Biochemist: The target is single-stranded DNA-binding protein from Burkholderiaceae.

Its sequence: MPNRIEITGNLGGAPTSRHVDTANGRRQVTQFSVMADDYRRLPNGELEQVGGFWTRVSVWEPQAERVARLLSKGARVHVVGTMRLNIWEDEHNEKQTGIDITADSVFLHLGRVDSVTYRRREDDAGAGAPPATHAPAHFEPQTDDL

The starting minibinder: SRYKKARALFETILNKIIKEEKASKETLKLLKEVVKKYGVNQLQLIIFISEAYAKAKTRKQRKALWEGFEAALEKIRELEKQQ

Predicted starting complex, target first:
């Protein structure tokens, strides 16, 4: 699909969030930059970063609030969405280009996560459901190295 | 691979643009030919030009690279209309 993209990379700074008037009412959007990886495997088996490109990711509600609250500079994510070419002039009147992604999904890479606590379902808040957080971690099937 | 060949050719041509601080008519034609032959898309074009911008040191070099970007993008869009 010509406009679909999947990237993996690290946030360049803290996400920023704002509310925007749209045809469907006032909606939240959160934006952050990601340096998308481009790697190759060397003859000795090591990975070398051979390039990368900056993207600007936009996340709309309902995910926008959580992305703004939970992600920070340097967080590693996988993003799936629709890309557009963006062209603008910077403050020095030089043309710049980049990739804008409207995210369908943002996934946190677990490699830098120390612990997790799961939120309760909204209709279960305070009711009879026991907190099941802090269950010992166990791995899903192994994925290939990056 | 087609990607690796396209990337290598773009790198060579864009480095020439940087060195000469201009994008000649022949050089722009070469970029368009690489786009057509290897099916370079907009994402790949952004990657290639971003790598070249990182090497550019002067405003003249960046302007010349932008001319290369515009020619390649024009060719990509032309080929998309033919589908």
């Amino acid at each position: 699909m010509p406009n679909r993209i999947e990237i993996t990379g690290n946030l360049g700074g803290a996400p920023t969030s704002r509310h925007v008037d749209t045809a469907n009412g006032r909606r939240q959007v959160t934006q952050f930059s990601v340096m998308a990886d481009d790697y190759r495997r060397l003859p000795n088996g090591e990975l070398e970063q051979v390039g990368g490109f900056w993207t600007r990711v936009s996340v709309w509600e309902p995910q926008a609030e959580r992305v703004a609250r939970l992600l920070s500079k340097g967080a590693r994510v996988h993003v799936v969405g629709t890309m557009r070419l963006n062209i603008w002039e910077d403050e020095h009147n030089e043309k710049q280009t980049g990739i804008d992604i409207t995210a369908d999904s943002v996934f946190l890479h677990l490699g830098r996560v120390d612990s997790v606590t799961y939120r309760r379902r909204e209709d279960d808040a305070g009711a009879g459901a026991p907190p099941a957080t802090h269950a010992p971690a166990h791995f899903e099937p192994q994925t290939d190295d990056l | 691979s087609r990607y690796k060949k396209a990337r290598a050719l773009f790198e060579t041509i864009l480095n020439k643009i940087i060195k000469e601080e201009k994008a000649s008519k022949e050089t722009l034609k070469l970029l368009k030919e690489v786009v057509k032959k290897y099916g370079v898309n907009q994402l790949q074009l952004i990657i290639f030009i971003s790598e070249a911008y990182a090497k550019a040191k002067t405003r003249k070099q960046r302007k010349a690279l932008w001319e290369g970007f515009e020619a390649a993008l024009e060719k990509i869009r032309e080929l998309e209309k033919q589908q």

All the structures and binding outcomes we discuss are computed, and none is measured.

How does the binder fare with I46M/W66H, in helices 3 and 4?

Structural biologist: It ranks lower, so the starting design remains the current lead. Neither design can be placed reliably on the target, which leaves no contacts to explain the difference.

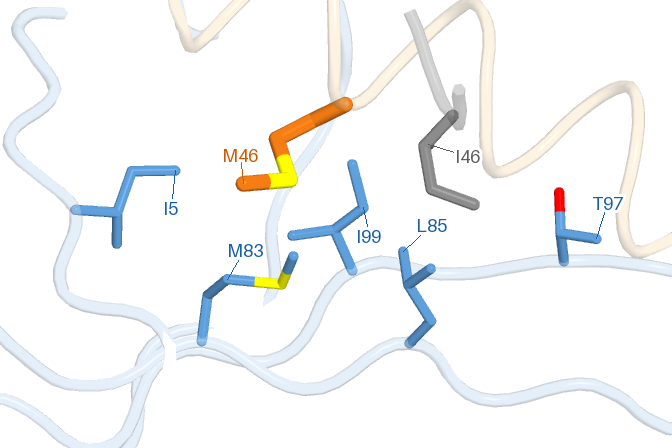
I46M near target Ile5, Met83, Leu85, Thr97 and Ile99, with the old side chain gray, the new one orange and target residues blue. Only one of the repeated predictions is pictured each time, with dashes for its possible hydrogen bonds; a bond that most other predictions lack is treated as absent in the text.

Biochemist: What about R7H/S50N, in helices 1 and 3?

Structural biologist: That variant ranks far higher and becomes the current lead. The binder now adopts a defined position, with its Asn50 hydrogen bonding to the backbone of target Thr97, in a strand. Binder His7 makes no lasting contact with the target. An amide suits an exposed strand backbone, but the replacements come together, so neither can take sole credit.

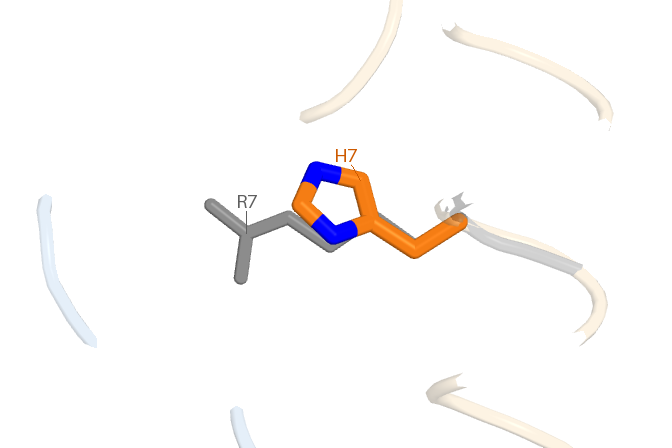
R7H, with the old binder laid onto the new pose and no target residue close enough to draw.

Biochemist: And N50Y?

Structural biologist: It is predicted to be very damaging. The hydrogen bond to target Thr97 disappears along with any reliable placement. The bulky ring probably cannot fit where the small amide meets the backbone.

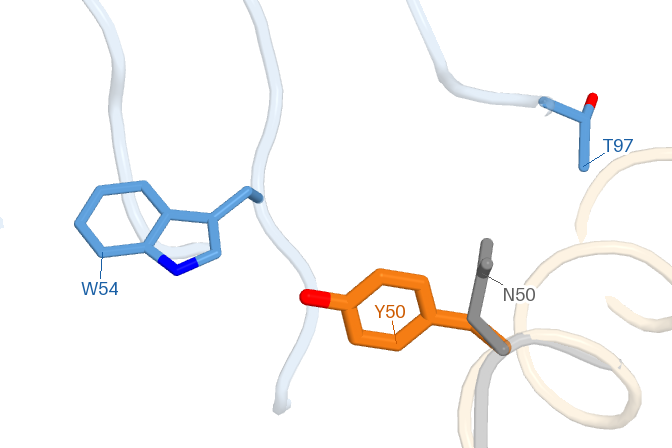
N50Y laid onto the earlier design's pose, beside target Trp54 and Thr97.

Biochemist: What does R59E do in helix 4?

Structural biologist: The variant is predicted to bind far more weakly. Binder Arg59 hydrogen bonds to the backbone of target His92, in a loop, and lies against target Glu94, forming a salt bridge. With glutamate, no convincing complex emerges, plausibly because like charges now face each other.

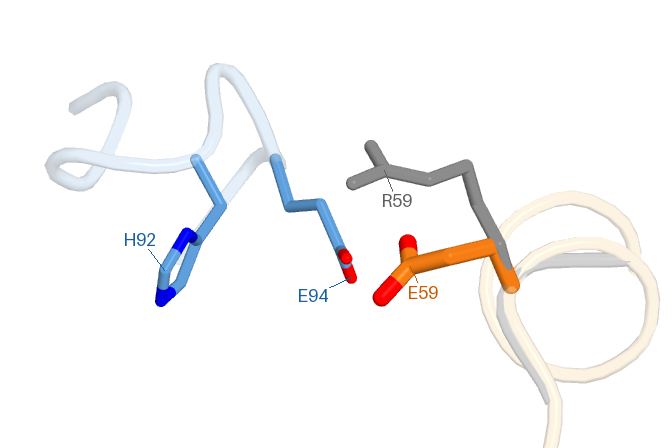
R59E laid onto the earlier design's pose, near target His92 and Glu94.

Biochemist: How does I46M do alone, on the current lead?

Structural biologist: It ranks far lower. Binder Ile46 nestles against target Leu85, Gly98 and Ile99, whereas methionine leaves the binder's position uncertain. Both are hydrophobic, so this patch may prefer a compact, branched shape to a long, flexible one.

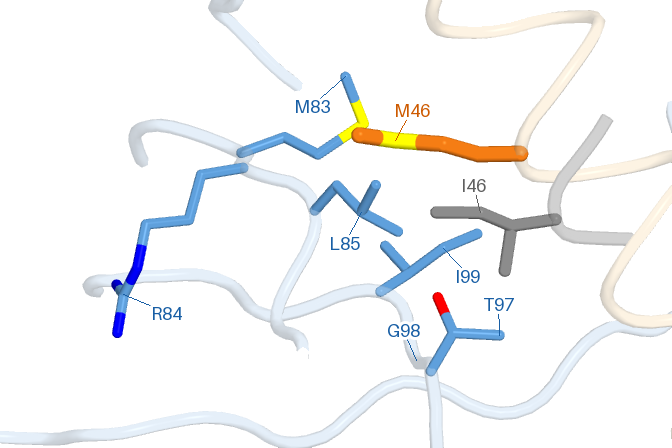
I46M among target Met83, Arg84, Leu85, Thr97, Gly98 and Ile99.

Biochemist: What happens with Y53R, in helix 3?

Structural biologist: It is predicted to be advantageous and is carried forward. Binder Tyr53 only grazes target Lys95 and Gln96, and arginine brushes those and Glu94 too. A positive charge near that acidic residue may help, though such light contacts make the explanation tentative.

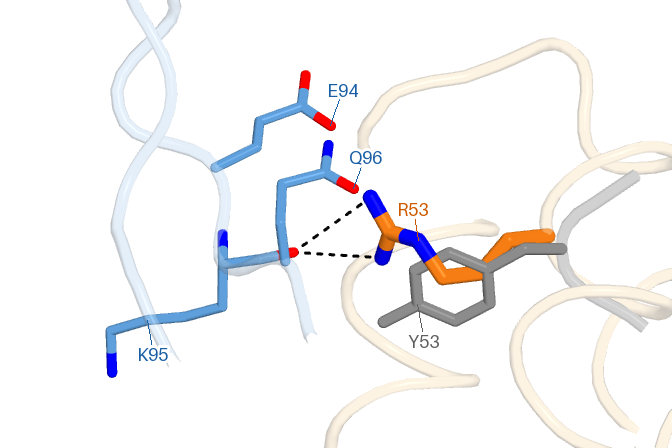
Y53R beside target Glu94, Lys95 and Gln96.

Biochemist: And W66Q, in helix 4?

Structural biologist: That variant is predicted to bind much worse. Binder Trp66 lies across target Ile87, Lys95, Gln96 and Thr97, and glutamine gives no dependable arrangement. A smaller, polar side chain presumably cannot cover these strands as the broad indole ring does.

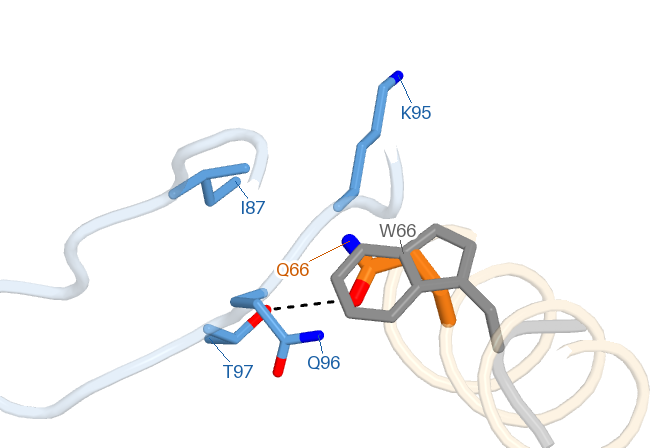
W66Q with target Ile87, Lys95, Gln96 and Thr97.

Biochemist: How does R53Q compare?

Structural biologist: It ranks lower. Glutamine does not maintain arginine's light contacts with target Glu94, Lys95 and Gln96, and binder Ile46 also loses its packing against target Thr97. With arginine ahead of both tyrosine and glutamine, reach combined with positive charge seems useful here.

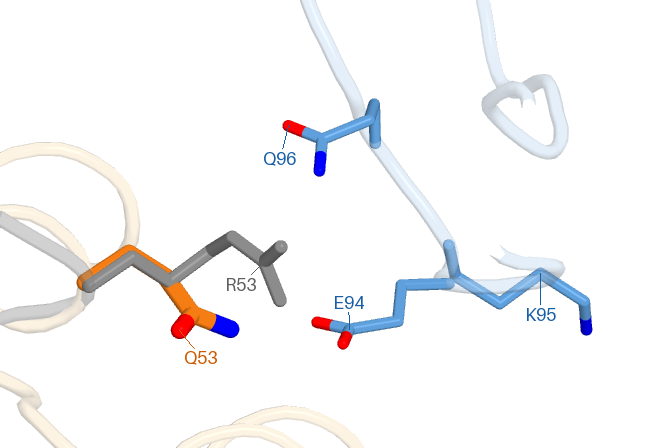
R53Q near target Glu94, Lys95 and Gln96.

Biochemist: What about R62F, in helix 4?

Structural biologist: It is predicted to be severely damaging. Binder Arg62 rests against target Glu94 and forms a salt bridge with it, while the phenylalanine variant has no clear placement. An uncharged ring cannot pair with a carboxylate, which likely explains the drop.

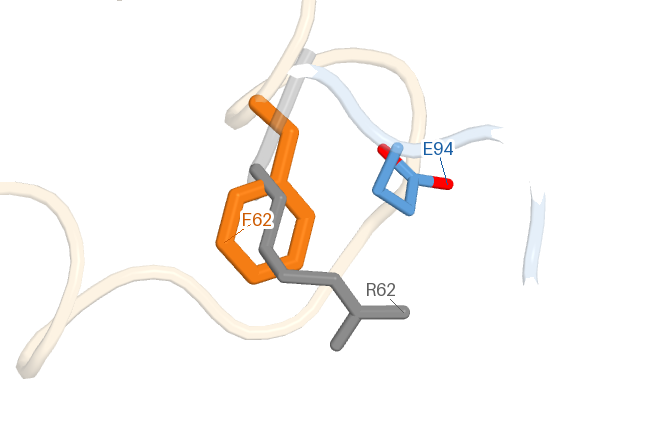
R62F beside target Glu94.

Biochemist: Where does W66F rank?

Structural biologist: Lower than the current lead. Phenylalanine keeps tryptophan's contacts with target Ile87, Lys95 and Thr97, but not Gln96. Elsewhere, binder Gln42 loses its packing with target Leu85, and binder Ile46 with target Thr97, although binder Asn50 and Arg53 gain hydrogen bonds to target Thr97 and Gln96, respectively. The penalty is milder than glutamine's, suggesting that a smaller hydrophobic ring does part of tryptophan's job.

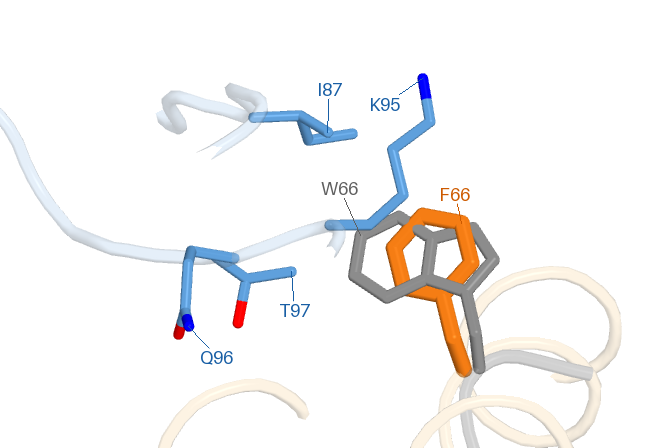
W66F with target Ile87, Lys95, Gln96 and Thr97.

Biochemist: And L43Q/R59L, in helices 3 and 4?

Structural biologist: The pair is predicted to bind far more weakly, with no trustworthy bound arrangement. Binder Leu43 sits against target Tyr39, Phe53, Met83 and Ile99, a hydrophobic patch unlikely to welcome glutamine. Leucine at binder position 59 cannot supply arginine's hydrogen bond or salt bridge. Either replacement, or both, could be responsible.

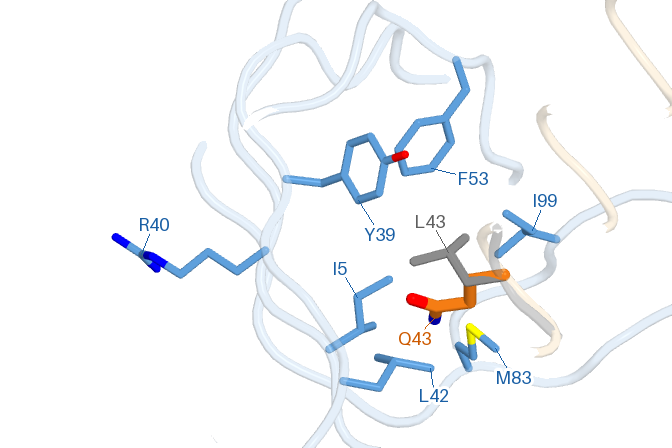
L43Q laid onto the earlier design's pose, with target residues including Tyr39, Phe53, Met83 and Ile99.

Biochemist: What comes of I47L/R53H, both in helix 3?

Structural biologist: It ranks much lower, and the binder's position becomes uncertain. In the current lead, Ile47 presses against target Val50 and Phe53, while binder Arg53 skims target Glu94, Lys95 and Gln96. Leucine branches differently, and histidine is shorter than arginine and mostly neutral, but their effects cannot be separated.

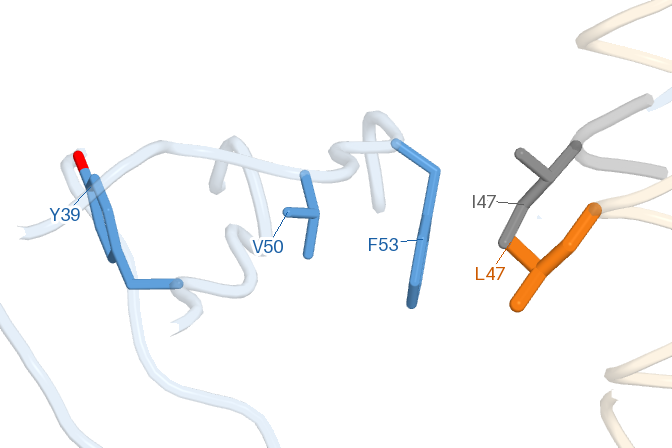
I47L near target Tyr39, Val50 and Phe53.

Biochemist: And L43V/I46V, in the same helix?

Structural biologist: This variant is predicted to bind more tightly and becomes the current lead. Binder Val43 still meets target Tyr39, Phe53 and Met83 but no longer reaches Ile99. Binder Val46 retains isoleucine's contacts with target Leu85, Thr97, Gly98 and Ile99. Smaller side chains might seat the helix more comfortably, but the contacts do not explain the gain or show which replacement provides it.

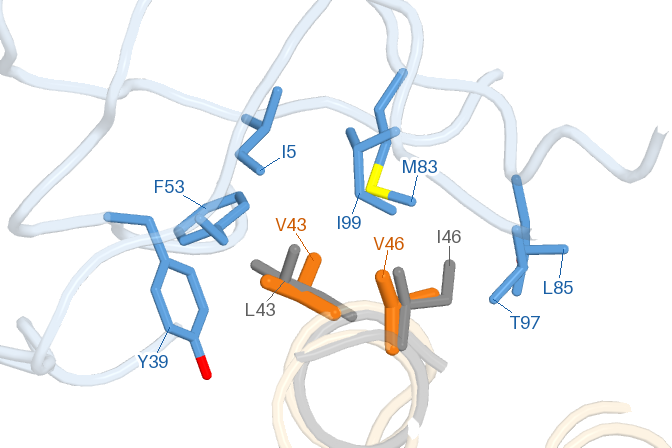
L43V/I46V among target Ile5, Tyr39, Phe53, Met83, Leu85, Thr97 and Ile99.

Biochemist: What does V46E do?

Structural biologist: It is predicted to be highly damaging, leaving no credible complex. Glutamate would put a charge where valine meets target Leu85, Thr97, Gly98 and Ile99. Burying it on that largely nonpolar surface is probably costly.

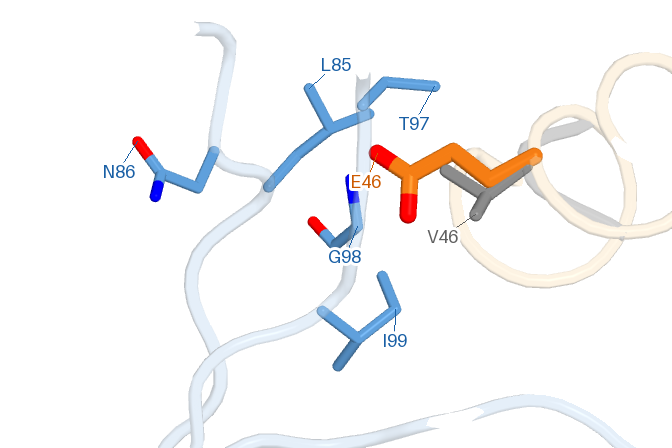
V46E laid onto the earlier design's pose, near target Leu85, Asn86, Thr97, Gly98 and Ile99.

Biochemist: How about R59Y/W66H?

Structural biologist: That ranks far lower. Binder Tyr59 still touches target Glu94, but the salt bridge is gone, as is the hydrogen bond to target His92. Of tryptophan's partners, binder His66 retains only target Lys95. Binder Gln42 also parts from target Leu85, and new hydrogen bonds from binder Asn50 and Arg53 to target Thr97 apparently do not compensate. Lost charge and reduced ring surface may both matter.

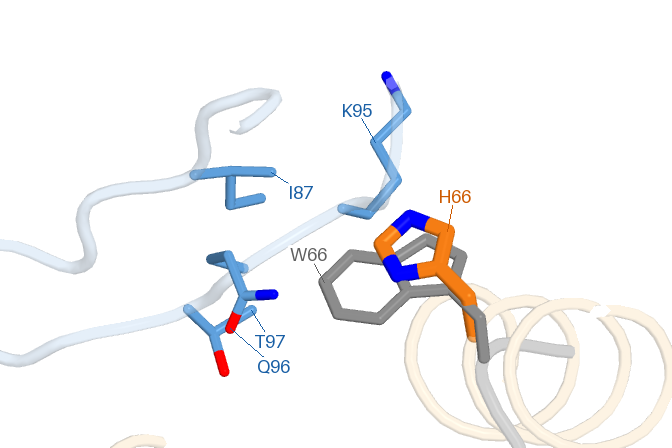
W66H with target Ile87, Lys95, Gln96 and Thr97.

Biochemist: And R59K/L73V, both in helix 4?

Structural biologist: The pair is predicted to be tolerated, ranking about the same, so the current lead is unchanged. Binder Lys59 stays against target Glu94, without the salt bridge or the hydrogen bond to target His92. Binder Val73 keeps leucine's contact with target Leu85, though binder Val46 loses its own. Every variant lacking positive charge at position 59 ranks far lower, so charge may matter more than those particular bonds, although accompanying replacements blur the comparison.

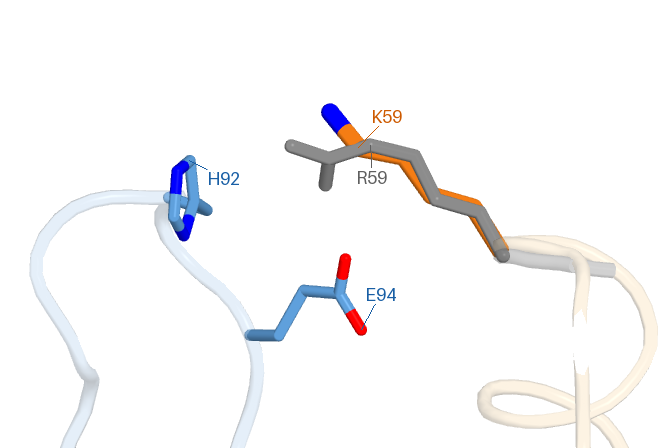
R59K beside target His92 and Glu94.

Biochemist: Which design ranks highest overall?

Structural biologist: The one carrying R7H/L43V/I46V/S50N/Y53R. It ranks far above the start, and its interface is predicted with confidence.

Its sequence: SRYKKAHALFETILNKIIKEEKASKETLKLLKEVVKKYGVNQVQLVIFINEARAKAKTRKQRKALWEGFEAALEKIRELEKQQ

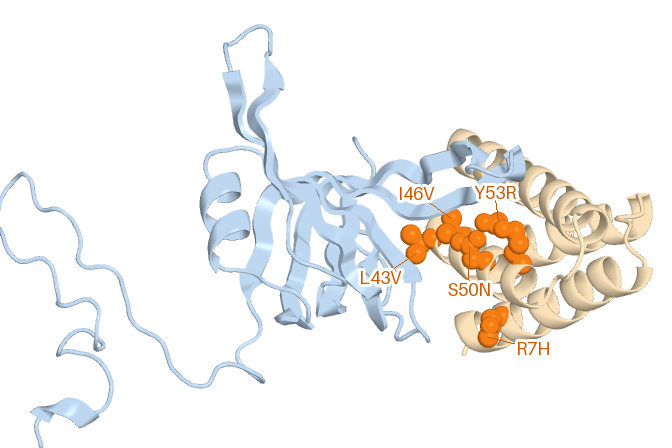
The whole final complex, with the target pale blue, the binder pale orange and side chains that differ from the start as orange spheres.

Biochemist: What does this target want from a binder?

Structural biologist: The predictions favor hydrophobic packing across its strands, supported by polar contacts. On binder helix 3, that means compact, beta-branched side chains: Val43 against target Tyr39, Phe53 and Met83, Val46 against target Leu85 and Thr97 through Ile99, and Ile47 against target Val50 and Phe53. On helix 4, they favor a broad aromatic ring, with Trp66 covering target Ile87 and Lys95 through Thr97.

For polar contacts, they favor a small amide, binder Asn50, at the backbone of target Thr97, and positive side chains at binder positions 53, 59 and 62, near target Glu94. In the final design, Arg59 and Arg62 form the salt bridges, while Arg53 hydrogen bonds to target Gln96. Binder Tyr3, Gln42, Gln44, Phe69 and Leu73 also touch the target, but no variant isolates their contributions.

The predictions argue against methionine or glutamate at binder position 46, a bulky ring at 50, a smaller side chain at 66 and losing positive charge around target Glu94. Less certainly, they also disfavor a polar side chain at binder position 43.